# Designing a minibinder for Ala-tRNA(Pro) deacylase

Target, Ala-tRNA(Pro) deacylase: MTSSLYDRLIADLDAAGAGYRLIDHAPEGRTELVSEMRGNEVSHAAKCLIVMVKIGKKEKRFVLAVVPGDAKLDLQAVKALYGGTYVAFADKERAEELAGSVSGTVLPFSYRPDLELVVDPALLAVPEIYFNAARLDRSMALCTKDYVLVAAPRTERIT

Starting binder, the first template: SKNWIEVIMTEDIYKLLKKRMKEHLGDDPEVFVPLEEIKSINLLKNKKGTLTVQFVMTNGQLFYFDFPADEADEVKREVLKLAQ

Backbone model:
Amino acid sequence: MTSSLYDRLIADLDAAGAGYRLIDHAPEGRTELVSEMRGNEVSHAAKCLIVMVKIGKKEKRFVLAVVPGDAKLDLQAVKALYGGTYVAFADKERAEELAGSVSGTVLPFSYRPDLELVVDPALLAVPEIYFNAARLDRSMALCTKDYVLVAAPRTERIT
Amino acid sequence: SKNWIEVIMTEDIYKLLKKRMKEHLGDDPEVFVPLEEIKSINLLKNKKGTLTVQFVMTNGQLFYFDFPADEADEVKREVLKLAQ
């Protein structure tokens, strides 16, 4: 792995003057458990899920769906956004390839044109969001306004 | 508030659904998981006339496929007949 995903994140945030804090903890990627370790409300955690949507026989779209940690992603809503016929979570190998990191460390940022970032507005209502920063043992608390400016997400109700 | 019908997955139902879904999705390997990884399905006839098939995986994950309205009643009938 290049070390560049974490370094890329930090460089982008620093270049934007974004307000963030880094939080070291025991390795953990499960949203509820790591929220306890970090001391944040689970609803302030950014739960990052990669979804595959089929649009007919030849077209696939991959979506980085970001929702509050205590919310359930509505896969049907994601399917509807793209006019798809089939929707599923991407399989583990594909999801890790698209994210550039292992399960539990997927960032709420996309660095790929073939992975569209879609964020539920409920997450954007909290003052700062929490997520594993491309590592199982390090997380970030990021000012939500700065997240929106840097990530420029598509905002859609997907919960 | 939705009225899903739960059906236990069997080889006959799997073959039927795979055949009927292939007409719409082709042979994409990311769509068709092994039978052994599917615990059950849930069926919902939508107000617009389509049939949603929710696949419940043994690991708890869910997939969703919609049959168009002109196939929905037939597919539902075929699945339920095989589930008897």

All structures and binding outcomes here are computed predictions, not measurements.

## The acidic loop and second helix

Trial 1. What does E to V at position 30 of the binder do?

Prediction: Computed binding goes down sharply. In the template, loop residue E30 forms salt bridges with target K60 and R94, despite lying near the target's acidic D91. With valine, no reliable binding arrangement emerges, suggesting that those bridges outweigh any repulsion.

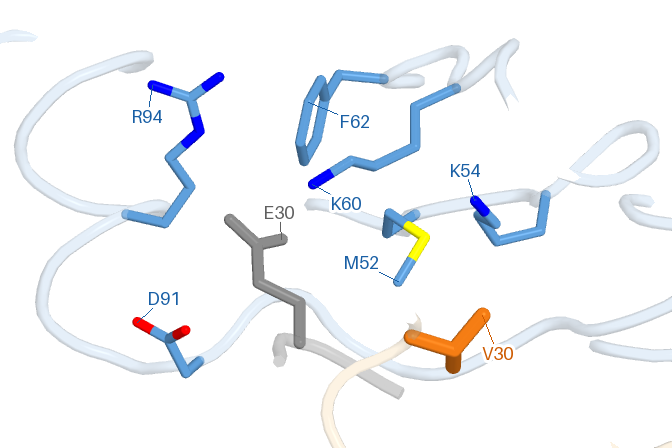
E (gray) to V (orange) at position 30, with target M52, K60, D91 and R94 in blue. Each close-up shows one of several predicted models, with close polar atoms joined by dashes; the text follows the consensus of the predictions, so the two can differ.

Trial 2. How does V to I at position 79 fare?

Prediction: It is expected to hurt badly. Binder V79, in the second helix, has no stable contact with the target, yet isoleucine leaves the binder's placement uncertain. The contacts do not explain this.

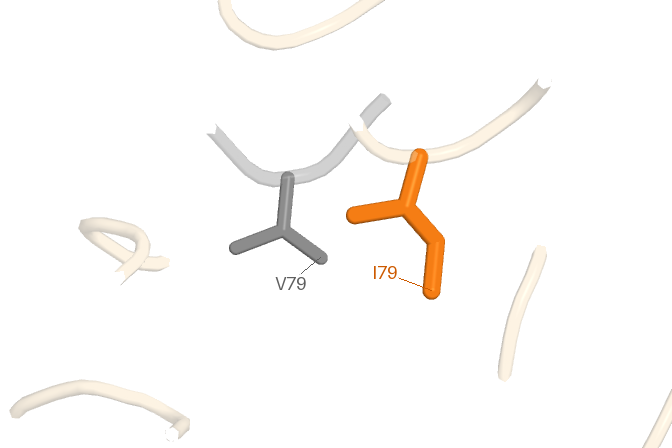
V to I at position 79.

Trial 3. What follows from D to N at position 28?

Prediction: Affinity is expected to fall steeply. Binder D28 rests against target K54 and forms salt bridges with both K54 and K60. Asparagine is similar in size but neutral, and yields no convincing complex, so the charge probably matters.

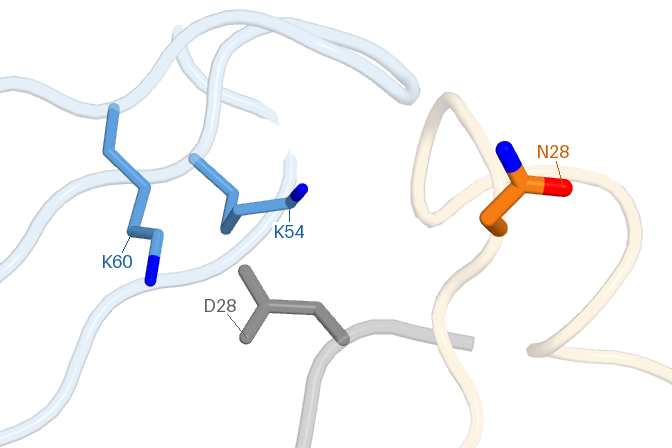
D to N at position 28, with target K54 and K60.

## The first helix and pairing strand

Trial 4. What happens with L to E at position 25, Y to V at position 64 and F to T at position 65 together?

Prediction: They are expected to reduce affinity greatly. Binder L25 lies against target K54 and Y86. In the binder's fourth strand, Y64 meets target L75, Q76 and V87, pairing backbones with V87, while F65 covers target T85 and Y86. The variant cannot be placed reliably. Lost hydrophobic surface is a plausible cause, though no single change can be blamed.

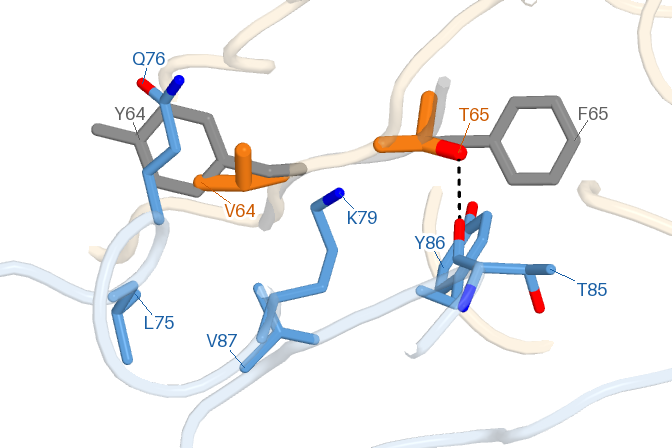
Y to V at position 64 and F to T at position 65, with target L75, Q76, T85, Y86 and V87.

Trial 5. What about L to W at position 62?

Prediction: Computed binding drops heavily. Binder L62 only grazes target L75, A88 and F89, and tryptophan gives no dependable complex. Its large ring may not fit here, although such light contacts offer little evidence.

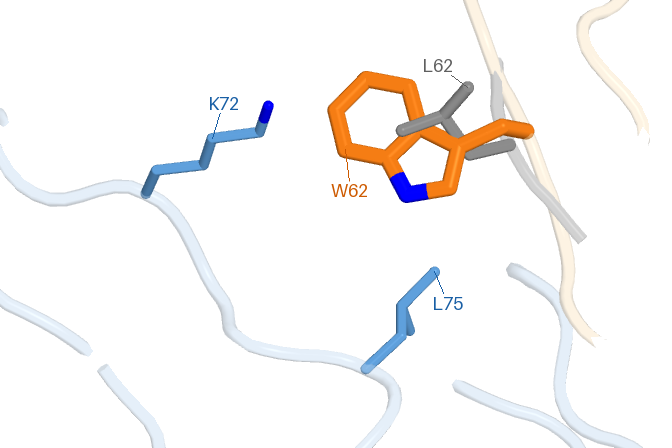
L to W at position 62, with target K72 and L75.

Trial 6. How does L to Y at position 25 compare?

Prediction: This change is expected to hurt considerably. Besides packing against target K54 and Y86, binder L25 makes a backbone hydrogen bond with that lysine. Tyrosine leaves the docking unresolved, perhaps because the space suits a smaller, wholly nonpolar side chain.

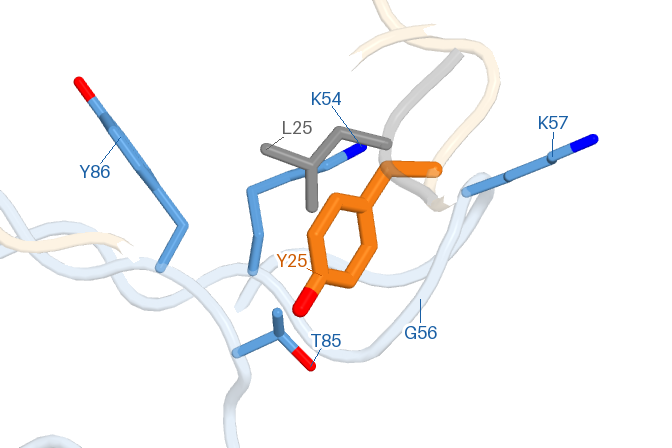
L to Y at position 25, with target K54, K57 and Y86.

Trial 7. What does E to F at position 23 do?

Prediction: Computed binding goes far down. Binder E23 just brushes target K57, and the phenylalanine variant finds no clear placement. An acid may suit this lysine-rich neighborhood, but that faint contact hardly explains the size of the loss.

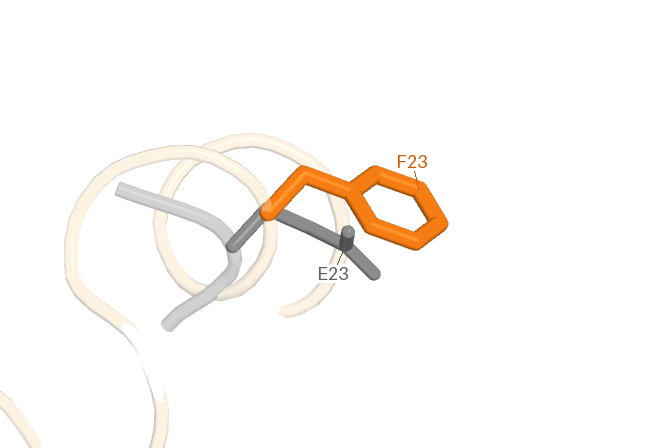
E to F at position 23.

## The charged contacts and the fold behind them

Trial 8. What follows from M to L at position 57?

Prediction: It is expected to help, and L57 joins the template. Neither side chain, in the binder's third strand, contacts the target consistently. Any benefit is presumably indirect, perhaps through packing within the binder.

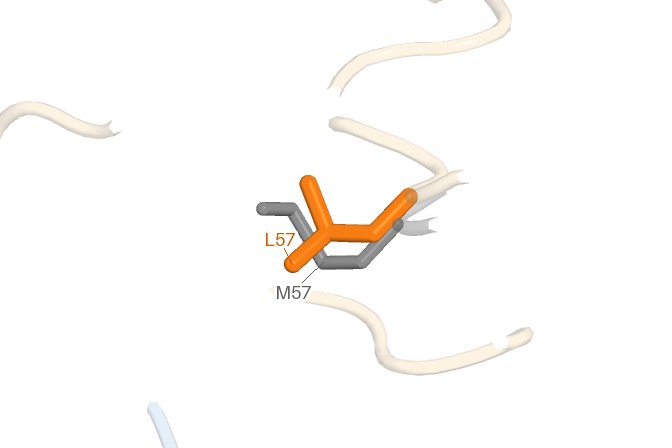
M to L at position 57.

Trial 9. How do E to R at position 23, E to Q at position 30 and D to N at position 66 fare together?

Prediction: A large loss of affinity is expected. Three binder acids disappear: E23 near target K57, E30 bridging to target K60 and R94, and D66 bridging to target K79. No trustworthy complex results. A more positive binder probably suits this basic surface poorly, though the individual effects cannot be separated.

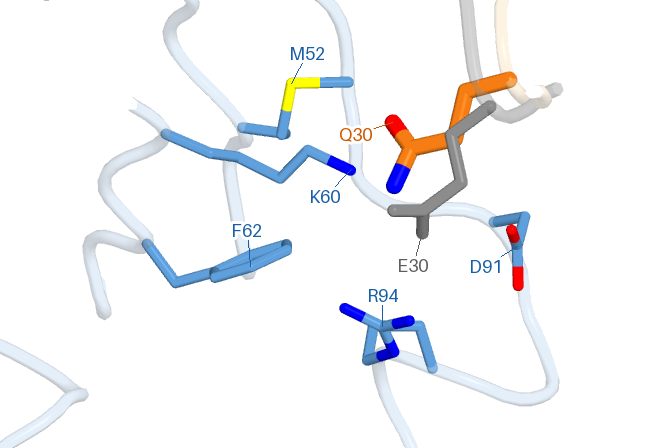
E to Q at position 30, with target K60, D91 and R94.

Trial 10. What about I to L at position 38?

Prediction: Computed binding goes up, so the template now carries L38 alongside L57. This loop position has no lasting target contact before or after. Elsewhere, binder M21 now settles against target Y86, which may reflect a small adjustment of the fold.

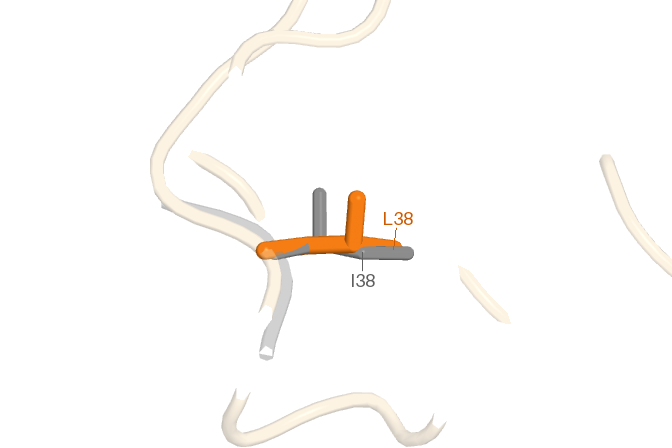
I to L at position 38.

Trial 11. What happens with K to Q at position 22, L to Y at position 25 and E to I at position 30?

Prediction: The combination is expected to hurt severely. Binder K22 only skims target K57, but L25 sits against target K54 and Y86, and E30 by now touches target M52 as well as making its salt bridges. The variant has no credible docking, consistent with the earlier losses from tyrosine at 25 and a nonpolar residue at 30.

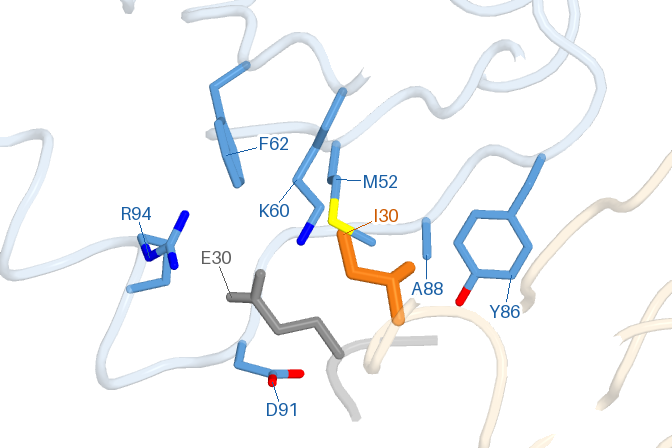
E to I at position 30, with target M52, K60, D91 and R94.

Trial 12. How does K to M at position 76 compare?

Prediction: Computed binding stays about level, and the template keeps K76. Neither residue engages the target steadily from the second helix, so this charge appears dispensable.

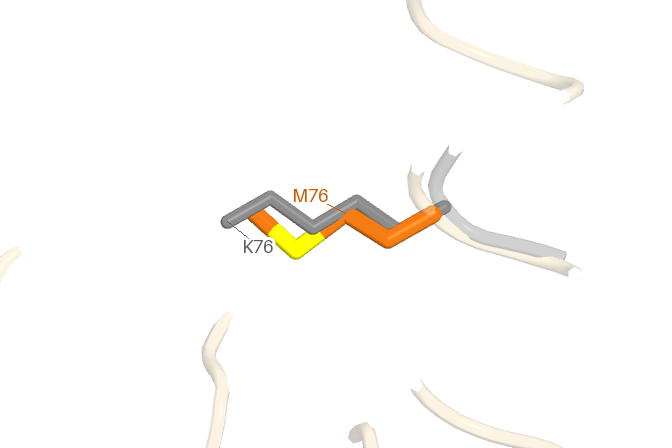
K to M at position 76.

## The strand's edge and neighboring loop

Trial 13. What does L to V at position 62 do?

Prediction: It is expected to reduce affinity sharply. The light touch of binder L62 on target L75 disappears, and binder E30 loses its packing against target M52. Since tryptophan also fares poorly, leucine's intermediate size may suit this template.

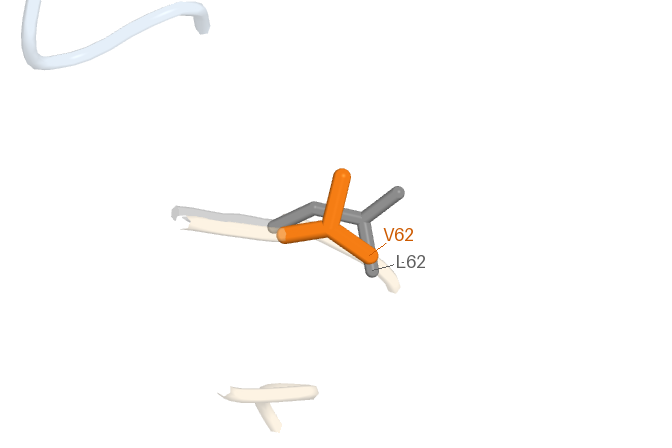
L to V at position 62.

Trial 14. What follows from F to M at position 32, V to G at position 33 and L to V at position 62?

Prediction: Together they are expected to enhance affinity, and all three enter the template. Binder F32 and V33 have no stable target contacts. Afterwards, M32 makes a backbone hydrogen bond with target Y86, while binder V31 gives up its own bond to Y86 and its packing against target K54. Binder G33 stays out of steady contact, and V62 grazes target L75. Glycine's flexibility may let the loop rearrange, but neither loop change is tested separately. Valine at 62 is expected to hurt alone, so its effect appears to depend on context.

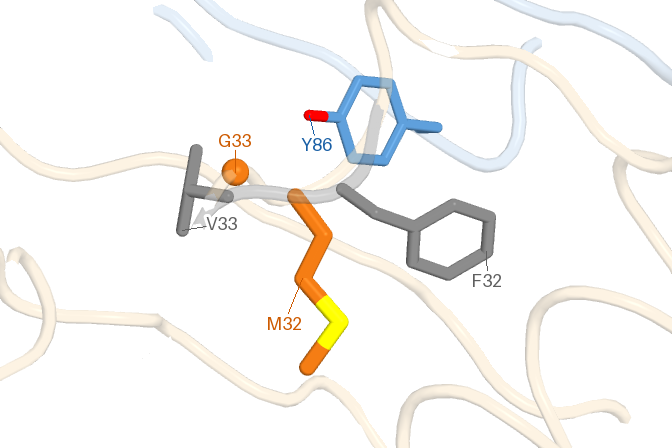
F to M at position 32 and V to G at position 33, with target Y86.

Trial 15. How do K to E at position 22, V to K at position 62 and V to I at position 79 fare?

Prediction: Computed binding goes down steeply, and the template stands. Binder position 22 loses its faint contact with target K57, and binder H24 loses its backbone pairing with the same residue. The new K62 only brushes target L75 and F89. Isoleucine at 79 is unfavorable alone in trial 2, but any of the three could contribute.

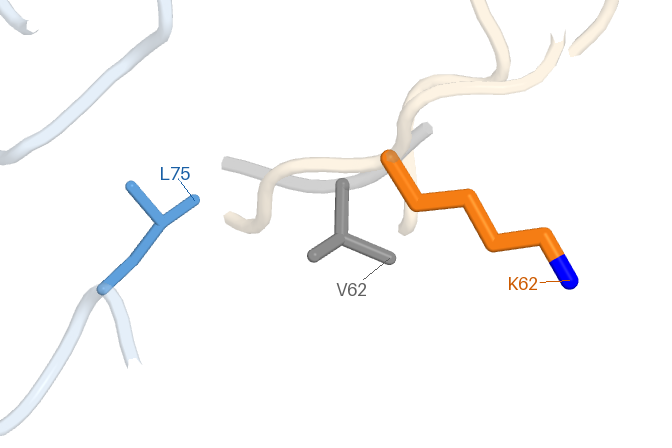
V to K at position 62, with target L75.

## The whole interface

The best design comes from trial 14 and is predicted to bind far better than the start. It carries M32, G33, L38, L57 and V62.

Final binder: SKNWIEVIMTEDIYKLLKKRMKEHLGDDPEVMGPLEELKSINLLKNKKGTLTVQFVLTNGQVFYFDFPADEADEVKREVLKLAQ

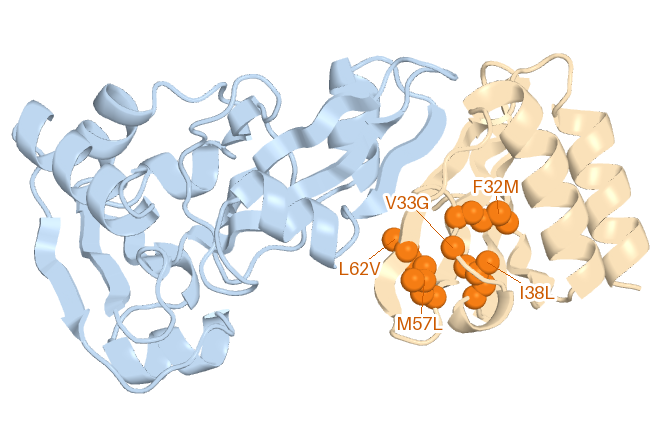
The final complex, with the target pale blue, the binder pale orange and changed side chains as orange spheres.

The predictions favor acids at binder positions 28 and 30, facing target K54, K60 and R94, and leucine at 25, which joins binder M21 and V31 around target Y86. They also favor keeping the binder's aromatic F63, Y64 and F65 along target residues 85 to 88, with D66 facing target K79, although none of these four is tested alone.

Conservative changes away from the interface can help, as leucines at binder positions 38 and 57 suggest, but are not automatically safe. The predictions argue against neutralizing the loop acids, aromatics at 23 or 25, isoleucine at 79, and tryptophan at 62, where valine is favored only alongside the loop changes at 32 and 33.